Scientist: The target is a DUF2804 domain-containing protein from Pseudomonas, with this sequence: MSDRPLPCQLFQARVNGRALQVASVLGGLSLRPELRGPSRHWQWKVIASGRAGRKRAGIGLYFDPDLPLGRHELVGHPQIRVVYYDTPHGRGTLYHSQHLQSGVLTLLAADARRRCLQGCFEFGISAMGFQVSEGRFDLWPG

The starting design is a 74-residue minibinder: MKLLRRIILTGGDIVEIEIWEDEETGDLVVIIRFSPDNVREGRVIKNNDRALADVIDVALSIEGKEEYLEQLRR

Predicted starting complex, target first:
Amino acid sequence: MSDRPLPCQLFQARVNGRALQVASVLGGLSLRPELRGPSRHWQWKVIASGRAGRKRAGIGLYFDPDLPLGRHELVGHPQIRVVYYDTPHGRGTLYHSQHLQSGVLTLLAADARRRCLQGCFEFGISAMGFQVSEGRFDLWPG
Amino acid sequence: MKLLRRIILTGGDIVEIEIWEDEETGDLVVIIRFSPDNVREGRVIKNNDRALADVIDVALSIEGKEEYLEQLRR
């Protein structure tokens, strides 16, 4: 049974304690060649955007197709990258996982054939006062 | 700060991307301008093309401009 109605796509997170009021979610396997060269690779991609309070905010998660299920530490992880976006000073700022000081992704399901992508996450840059907590995605079809 | 590259993406409107080097840290600062009042910036470690691509992808995707990504494939 492949057709689940929207909004069965679930994305949750708290940004500095405020629930993200999600306006859009996209996810699935994506071919990633934004620049020239041998960097073209399939990756799982999950991008959600919305509002946390009065600020626009967004979260992107990228991980390799062969990432095993289970718990992964995000700091320094070679197969997992995250991007966080918000508007802390009226200008949009994006933070990439290279600068994370903490974080965990627990991958529960990632199967393009079965059309399921599920996980939990959290991460932070405590030196900058950013914490994303209670993250969860359950995307079908992704 | 040292400007390394400016990229212009075109469609129904114009999106400008500037890539700067922070000479003190070696990080790259990417600035993406959707309009005078809608600017995104991000910081990534130098020599990490995937991180740079991620920041640009998220910025364009959040603004509903995923089709502009095709112009970066060249």
């Amino acid at each position: 049974m492949s057709d689940r109605p929207l909004p069965c796509q679930l994305f949750q997170a708290r940004v500095n304690g405020r629930a993200l009021q999600v306006a859009s979610v996209l996810g699935g396997l994506s071919l990633r060649p934004e620049l020239r060269g041998p960097s073209r690779h399939w990756q799982w991609k999950v991008i959600a955007s919305g509002r946390a309070g009065r600020k626009r905010a967004g979260i992107g998660l990228y991980f390799d197709p062969d990432l095993p299920l289970g718990r992964h530490e995000l700091v320094g992880h070679p197969q997992i990258r995250v991007v966080y976006y918000d508007t802390p000073h009226g200008r949009g700022t994006l933070y990439h996982s290279q600068h994370l000081q903490s974080g965990v992704l627990t991958l529960l399901a990632a199967d393009a054939r079965r059309r399921c992508l599920q996980g939990c996450f959290e991460f932070g840059i405590s030196a900058m006062g950013f914490q994303v907590s209670e993250g969860r995605f359950d995307l079908w079809p992704g | 700060m040292k400007l390394l590259r400016r990229i212009i993406l075109t469609g129904g409107d114009i999106v400008e991307i500037e890539i700067w080097e922070d000479e003190e840290t070696g990080d790259l600062v990417v600035i993406i301008r959707f309009s005078p009042d809608n600017v995104r910036e991000g910081r990534v470690i130098k020599n990490n093309d995937r991180a740079l691509a991620d920041v640009i992808d998220v910025a364009l995707s959040i603004e509903g401009k995923e089709e502009y990504l095709e112009q970066l494939r060249r």

Where do they meet?

Colleague: The structures and binding effects here are all computed, so they are presumably reasonable guesses rather than measurements. The binder's fourth strand pairs, through Val39 and Glu41, with the backbone of target Gly92 and Leu94. Its first helix lies across a target sheet bearing Ile47, Tyr62, Val83, Tyr85, Leu94 and His96, bordered by the positively charged Arg32, Lys45, Arg56 and Arg81. Its second helix reaches the target loop around Pro33.

Scientist: Take that design as the baseline. True or false: with Ala53 to Trp, it binds less well.

Colleague: False; it is predicted to bind about as well. This first-helix position keeps its backbone hydrogen bond to target Arg32, and the ring adds packing against target Glu34 and Leu35. Binder Glu63, however, loses its salt bridge to target Arg56. We keep Ala.

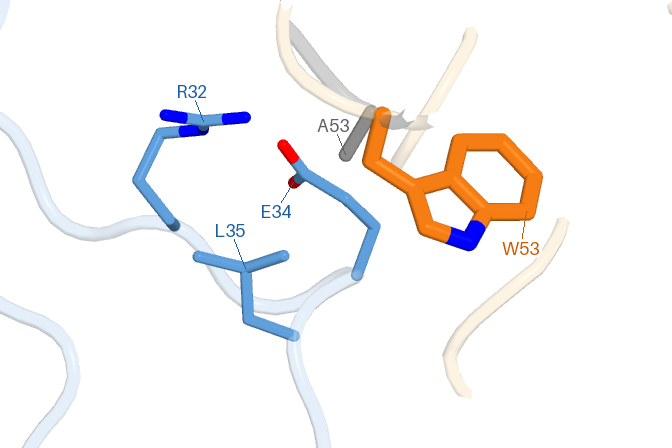
Ala53 to Trp beside target Arg32, Glu34 and Leu35, with the old side chain gray, the new one orange and target residues blue. These views use one predicted model apiece and draw its polar contacts as dashes; the text counts only contacts that most of the models share.

Scientist: Following Val44 to Thr, how does the mutant compare?

Colleague: Predicted binding is far worse, with no reliable placement on the target. Val44, in the fourth strand, only grazes target Gln98, so contacts don't explain this. Perhaps a hydroxyl in place of a methyl unsettles the binder's own packing.

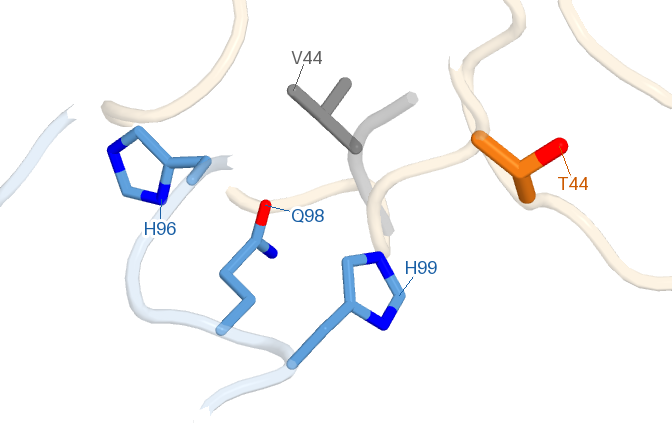
Val44 to Thr, overlaid on the baseline pose near target His96, Gln98 and His99.

Scientist: Would Arg50 to Gln weaken binding?

Colleague: No, it is expected to bind better, and becomes the baseline. In the first helix, Arg50 packs against target His41 and forms a salt bridge with target Asp64, but also sits against the like-charged target Arg81. Gln keeps only the Arg81 packing, so relief from repulsion probably outweighs the lost contacts.

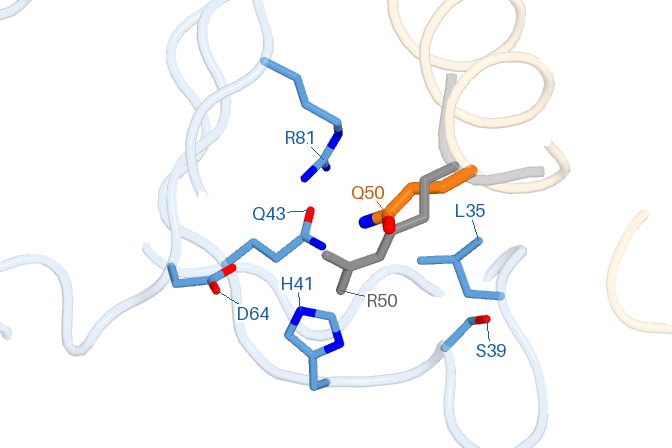
Arg50 to Gln among target His41, Asp64 and Arg81.

Scientist: True or false: Ala53 to Asn lowers affinity.

Colleague: True, as modelled. The backbone bond to target Arg32 survives, Asn touches target Leu35, and binder Ser61 gains a hydrogen bond to target Lys45. None of that explains a decline. Since Trp fits, size seems an unlikely cause; Asn's poor helix-forming tendency may matter more.

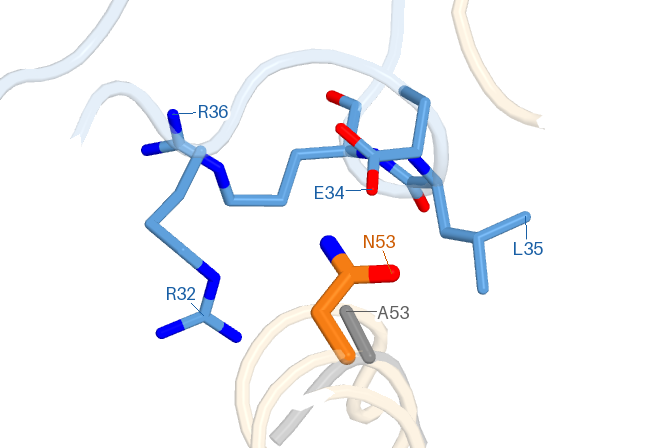
Ala53 to Asn beside target Arg32, Glu34 and Leu35.

Scientist: How does the binder fare after Arg43 to Asp?

Colleague: Far worse in the prediction, which finds no convincing bound arrangement. Arg43 only brushes target Leu94, Gln98 and His99, leaving the cause unclear. Asp is a poor strand former and might disturb the fourth strand.

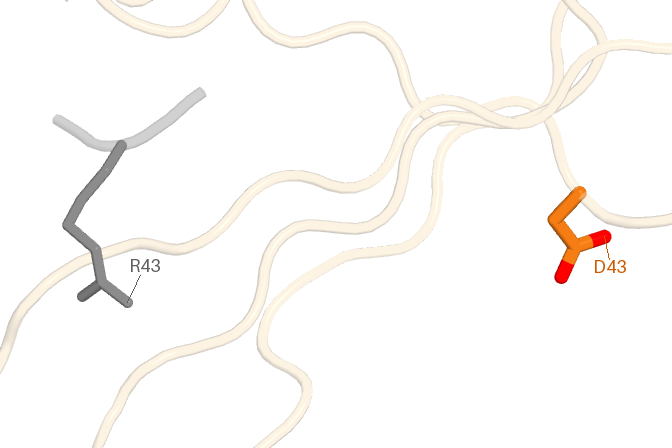
Arg43 to Asp, overlaid on the baseline pose, with no target residue near enough to draw.

Scientist: Would the Val39 to Asp mutant bind less well?

Colleague: Yes, much less well by prediction. Val39 packs against target Arg91 and pairs with the backbone of target Gly92. Asp makes no lasting contact, the binder shifts, and its Arg40 leaves target Gly92 and Leu94. Holding the strand's shape seems more useful than offering a negative charge near an arginine.

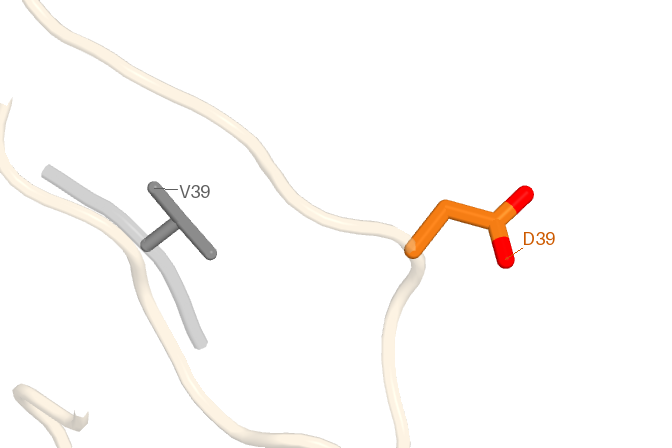
Val39 to Asp, with the old binder overlaid on the new pose and no target residue near enough to draw.

Scientist: True or false: Arg40 to Val costs affinity.

Colleague: False; computed binding improves, making this the baseline. Arg40 lies against target Gly92 and Leu94 but brings positive charge near target Arg56. Val keeps that packing and adds target Tyr85, while binder Asp57 gains a salt bridge to target Arg32. Removing the repulsion with a side chain that suits a strand plausibly helps.

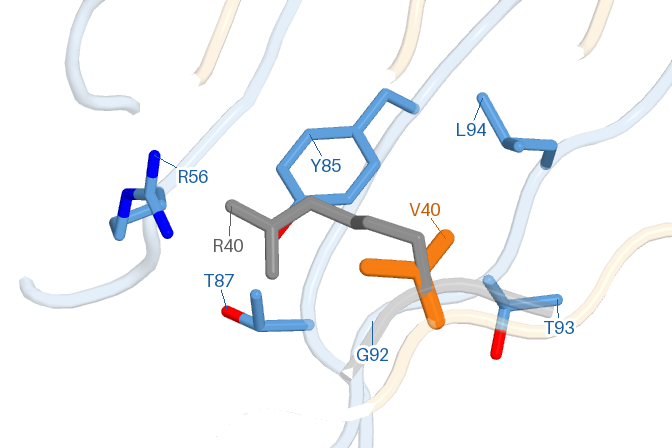
Arg40 to Val among target Arg56, Tyr85, Gly92 and Leu94.

Scientist: Following Arg74 to Gln, where does binding stand?

Colleague: Far below the baseline, as predicted. This terminal Arg has no persistent target contact in the baseline, and Gln merely skims target Arg36. Elsewhere, binder Asp57 loses its bridge to target Arg32, and binder Val58 comes off target Leu94. Local contacts don't explain those distant losses.

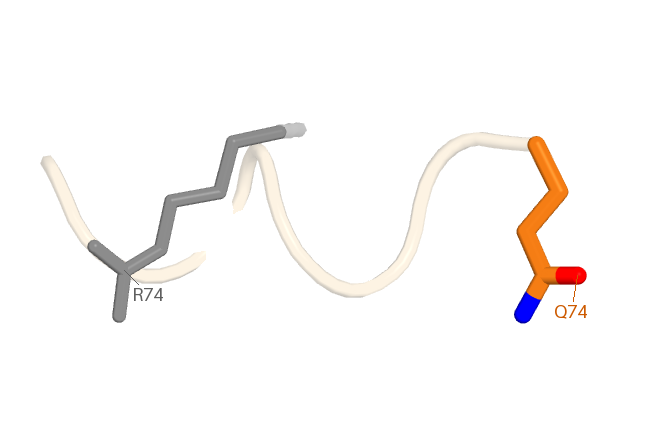
Arg74 to Gln, with the old binder overlaid on the new pose and no target residue near enough to draw.

Scientist: Would Val40 to Asn bind less well than the baseline?

Colleague: Yes, the predicted drop is large. Val's packing against target Tyr85, Gly92 and Leu94 disappears, the binder moves, and backbone bonds from binder Val39 and Glu41 break. In this sequence, Val may be helping to hold the paired strands in register.

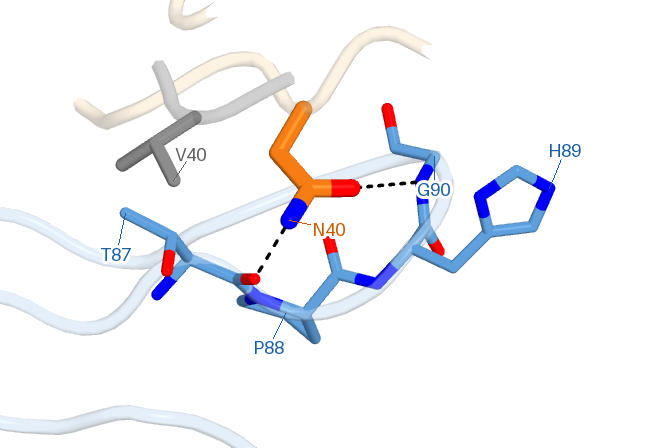
Val40 to Asn, with the old binder overlaid on the new pose near target Thr87, Pro88, His89 and Gly90.

Scientist: True or false: combining Val40 to Asn, Glu41 to Thr and Ser61 to Thr weakens binding.

Colleague: True, and greatly so in the prediction, which cannot place this mutant with any certainty. The first two substitutions alter the pairing strand, and the third changes a helix residue resting on target Ile47. Asn40 alone is damaging on this baseline, so we can't judge either Thr.

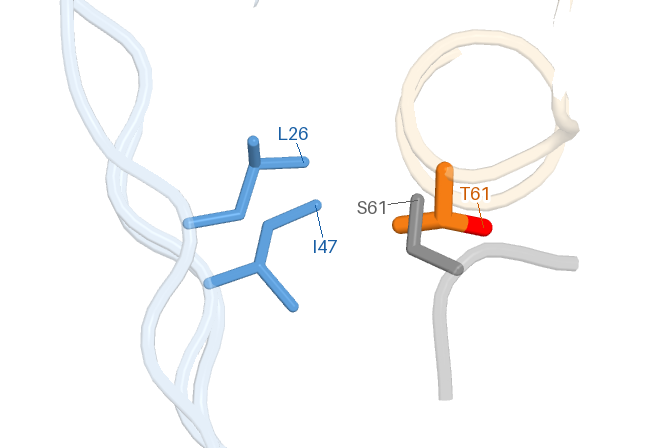
Ser61 to Thr, overlaid on the baseline pose near target Leu26 and Ile47.

Scientist: How does Glu63 to Asp compare with the baseline?

Colleague: It is expected to bind far worse. Glu63, in the first helix, forms a salt bridge with target Arg56, whereas Asp holds no target contact. The binder's Asp57 and Val58 also lose target Arg32 and Leu94, respectively. Shorter reach could contribute, though it may not be the whole explanation.

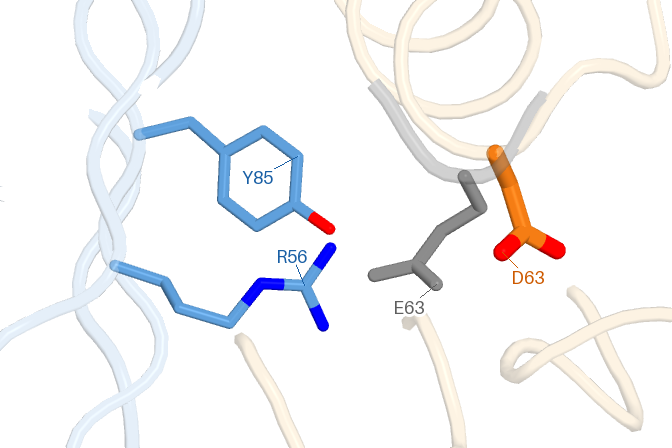
Glu63 to Asp near target Arg56 and Tyr85.

Scientist: Would Ala59 to Met reduce affinity?

Colleague: Yes, sharply, according to the prediction. Ala59 sits just within reach of target Leu94. Met reaches target Tyr85, but the binder loses contacts from Asp57 to target Arg32, Val58 to target Leu94 and Leu69 to target Glu34. The longer side chain may wedge the helix out of its seat.

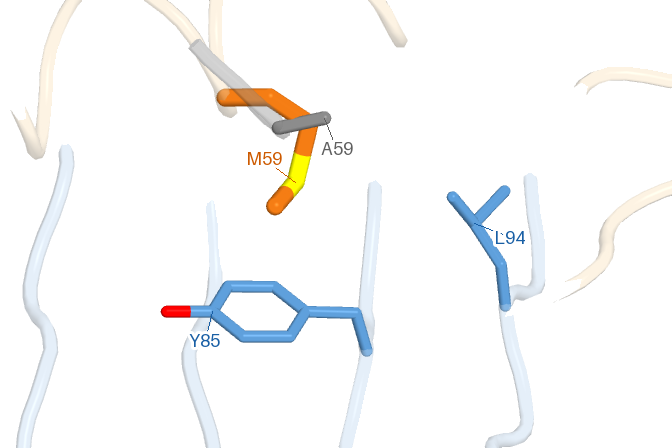
Ala59 to Met beside target Tyr85 and Leu94.

Scientist: True or false: Val39 to Leu, Gly42 to Asp and Asp54 to Glu together bind less well.

Colleague: True; modelled binding is far worse. Leu39 touches target Gly90 instead of pairing with Gly92, and Asp42 loses Gly's faint contact with target Leu94. Glu54 keeps the salt bridge to target Arg81 but not the one to Arg32. The binder shifts and its Val40 loses its packing, with no single substitution clearly responsible.

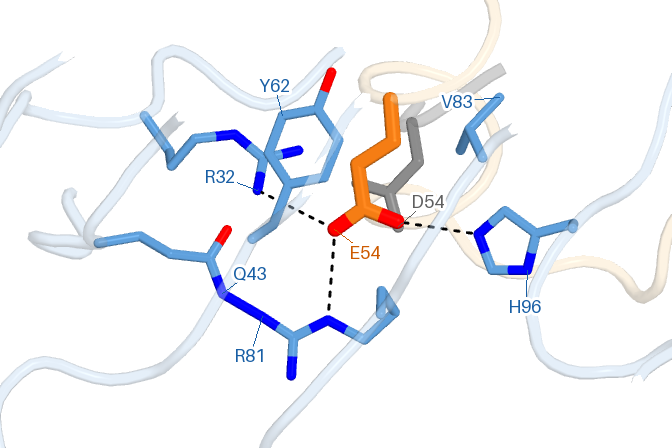
Asp54 to Glu among target Arg32, Tyr62, Arg81 and His96.

Scientist: Following Ile62 to Trp, how does the binder do?

Colleague: Its predicted binding falls a long way. Ile62 fits against target Ser49 and Tyr85, and Trp trades Tyr85 for target Arg56. Further along the helix, binder Val55 leaves target His96 and binder Val58 leaves target Leu94. The ring is probably too bulky for the helix to lie snugly.

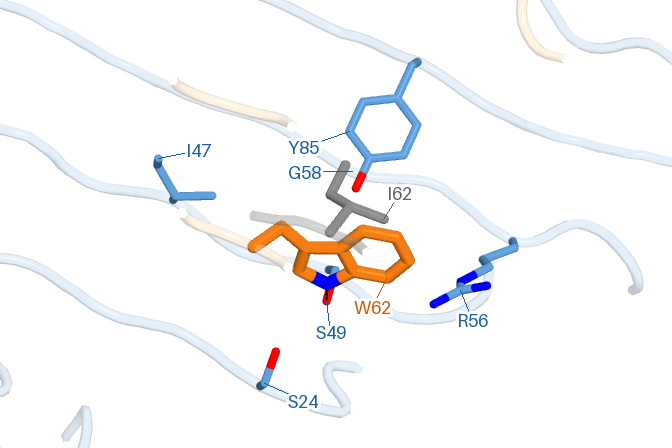
Ile62 to Trp among target Ser49, Arg56 and Tyr85.

Scientist: Would a mutant with Glu41 to Thr, Ile45 to Lys and Glu63 to Asn bind less well?

Colleague: No, it is predicted to bind better, and all three enter the baseline. Thr41 preserves the backbone pairing with target Gly92 and Leu94, and binder Lys45 preserves the backbone bond and packing with target Gln98. Asn63 replaces the salt bridge to target Arg56 with a hydrogen bond. Asn is as short as Asp, so length alone can't explain the Asp63 result. Thr may favor the strand, but the credit can't be divided.

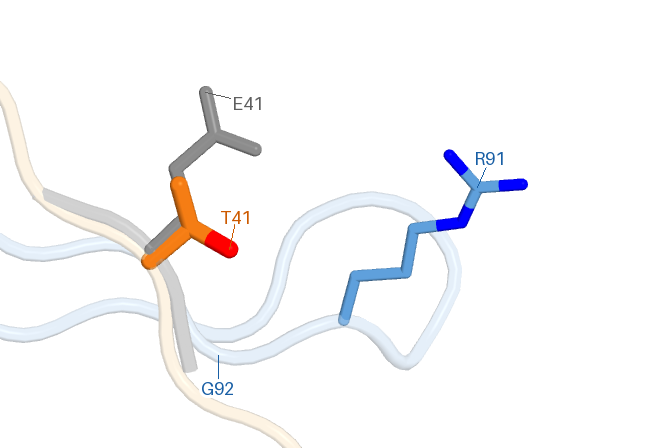
Glu41 to Thr beside target Arg91 and Gly92.

Scientist: True or false: Gln50 to Glu, Asp54 to Tyr and Leu69 to Val together weaken binding.

Colleague: True, by a wide predicted margin. Glu50 hardly reaches target Arg81, and Val69 loses the packing on target Pro33 and Glu34. Tyr54 still touches target His96 but gives up Asp's salt bridges to target Arg32 and Arg81. The binder shifts and its Thr41 comes unpaired. Losing Asp54 is a plausible cause, though it isn't isolated.

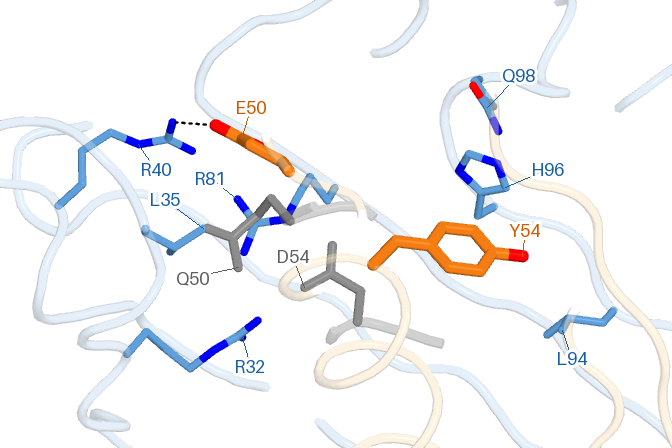
Asp54 to Tyr and Gln50 to Glu near target Arg32, Arg81 and His96.

Scientist: Following Val40 to Asn on the present baseline, how does binding compare?

Colleague: It is predicted to be comparable, and we keep Val. Asn only grazes target Tyr85, Gly92 and Leu94, and binder Val55 loses target Val83, yet the strands stay paired. Val's packing therefore seems dispensable in this sequence. Thr41 alone may not explain that tolerance, since it also accompanies Asn40 in the poorly ranked mutant carrying Thr61.

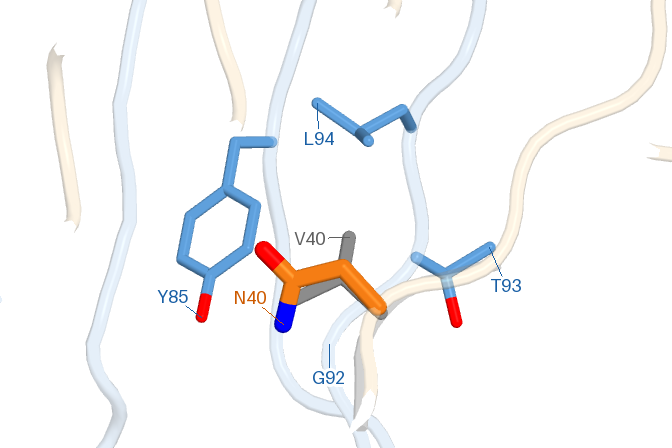
Val40 to Asn beside target Tyr85, Gly92 and Leu94.

Scientist: Which design comes out best overall?

Colleague: The one carrying Arg40 to Val, Glu41 to Thr, Ile45 to Lys, Arg50 to Gln and Glu63 to Asn. It is predicted to bind far better than the starting design, with a confidently modelled interface. Its sequence is: MKLLRRIILTGGDIVEIEIWEDEETGDLVVIIRFSPDNVVTGRVKKNNDQALADVIDVALSINGKEEYLEQLRR

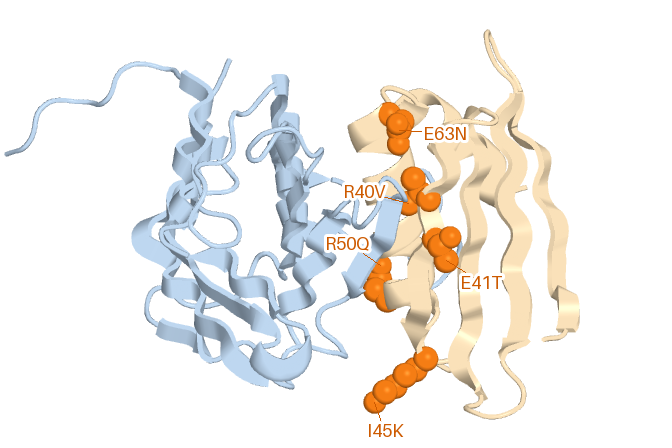
The final complex, with the target pale blue, the binder pale orange and side chains that differ from the start as orange spheres.

Scientist: So what does this target want from a binder?

Colleague: The predictions favor a strand paired with target Gly92 and Leu94, with Val, Val and Thr at binder positions 39 to 41. On the helix, they favor modest hydrophobic side chains, Val55, Val58 and Ile62, covering the target patch around Val83, Tyr85 and Leu94, with a small Ala59 alongside. Binder Asp54 and Asp57 supply negative charge for target Arg32, Lys45 and Arg81, while a neutral Asn63 suffices for target Arg56. Binder Leu69 rests on the target's Pro33 loop.

They argue against Arg at binder positions 40 and 50, near the target's arginines, and against extra bulk at 59 and 62. Negative charge is no general remedy, since Asp fares badly at 39, 43 and 63. They also favor keeping binder Arg43, Val44 and Arg74, where even sparse contacts don't make substitution safe.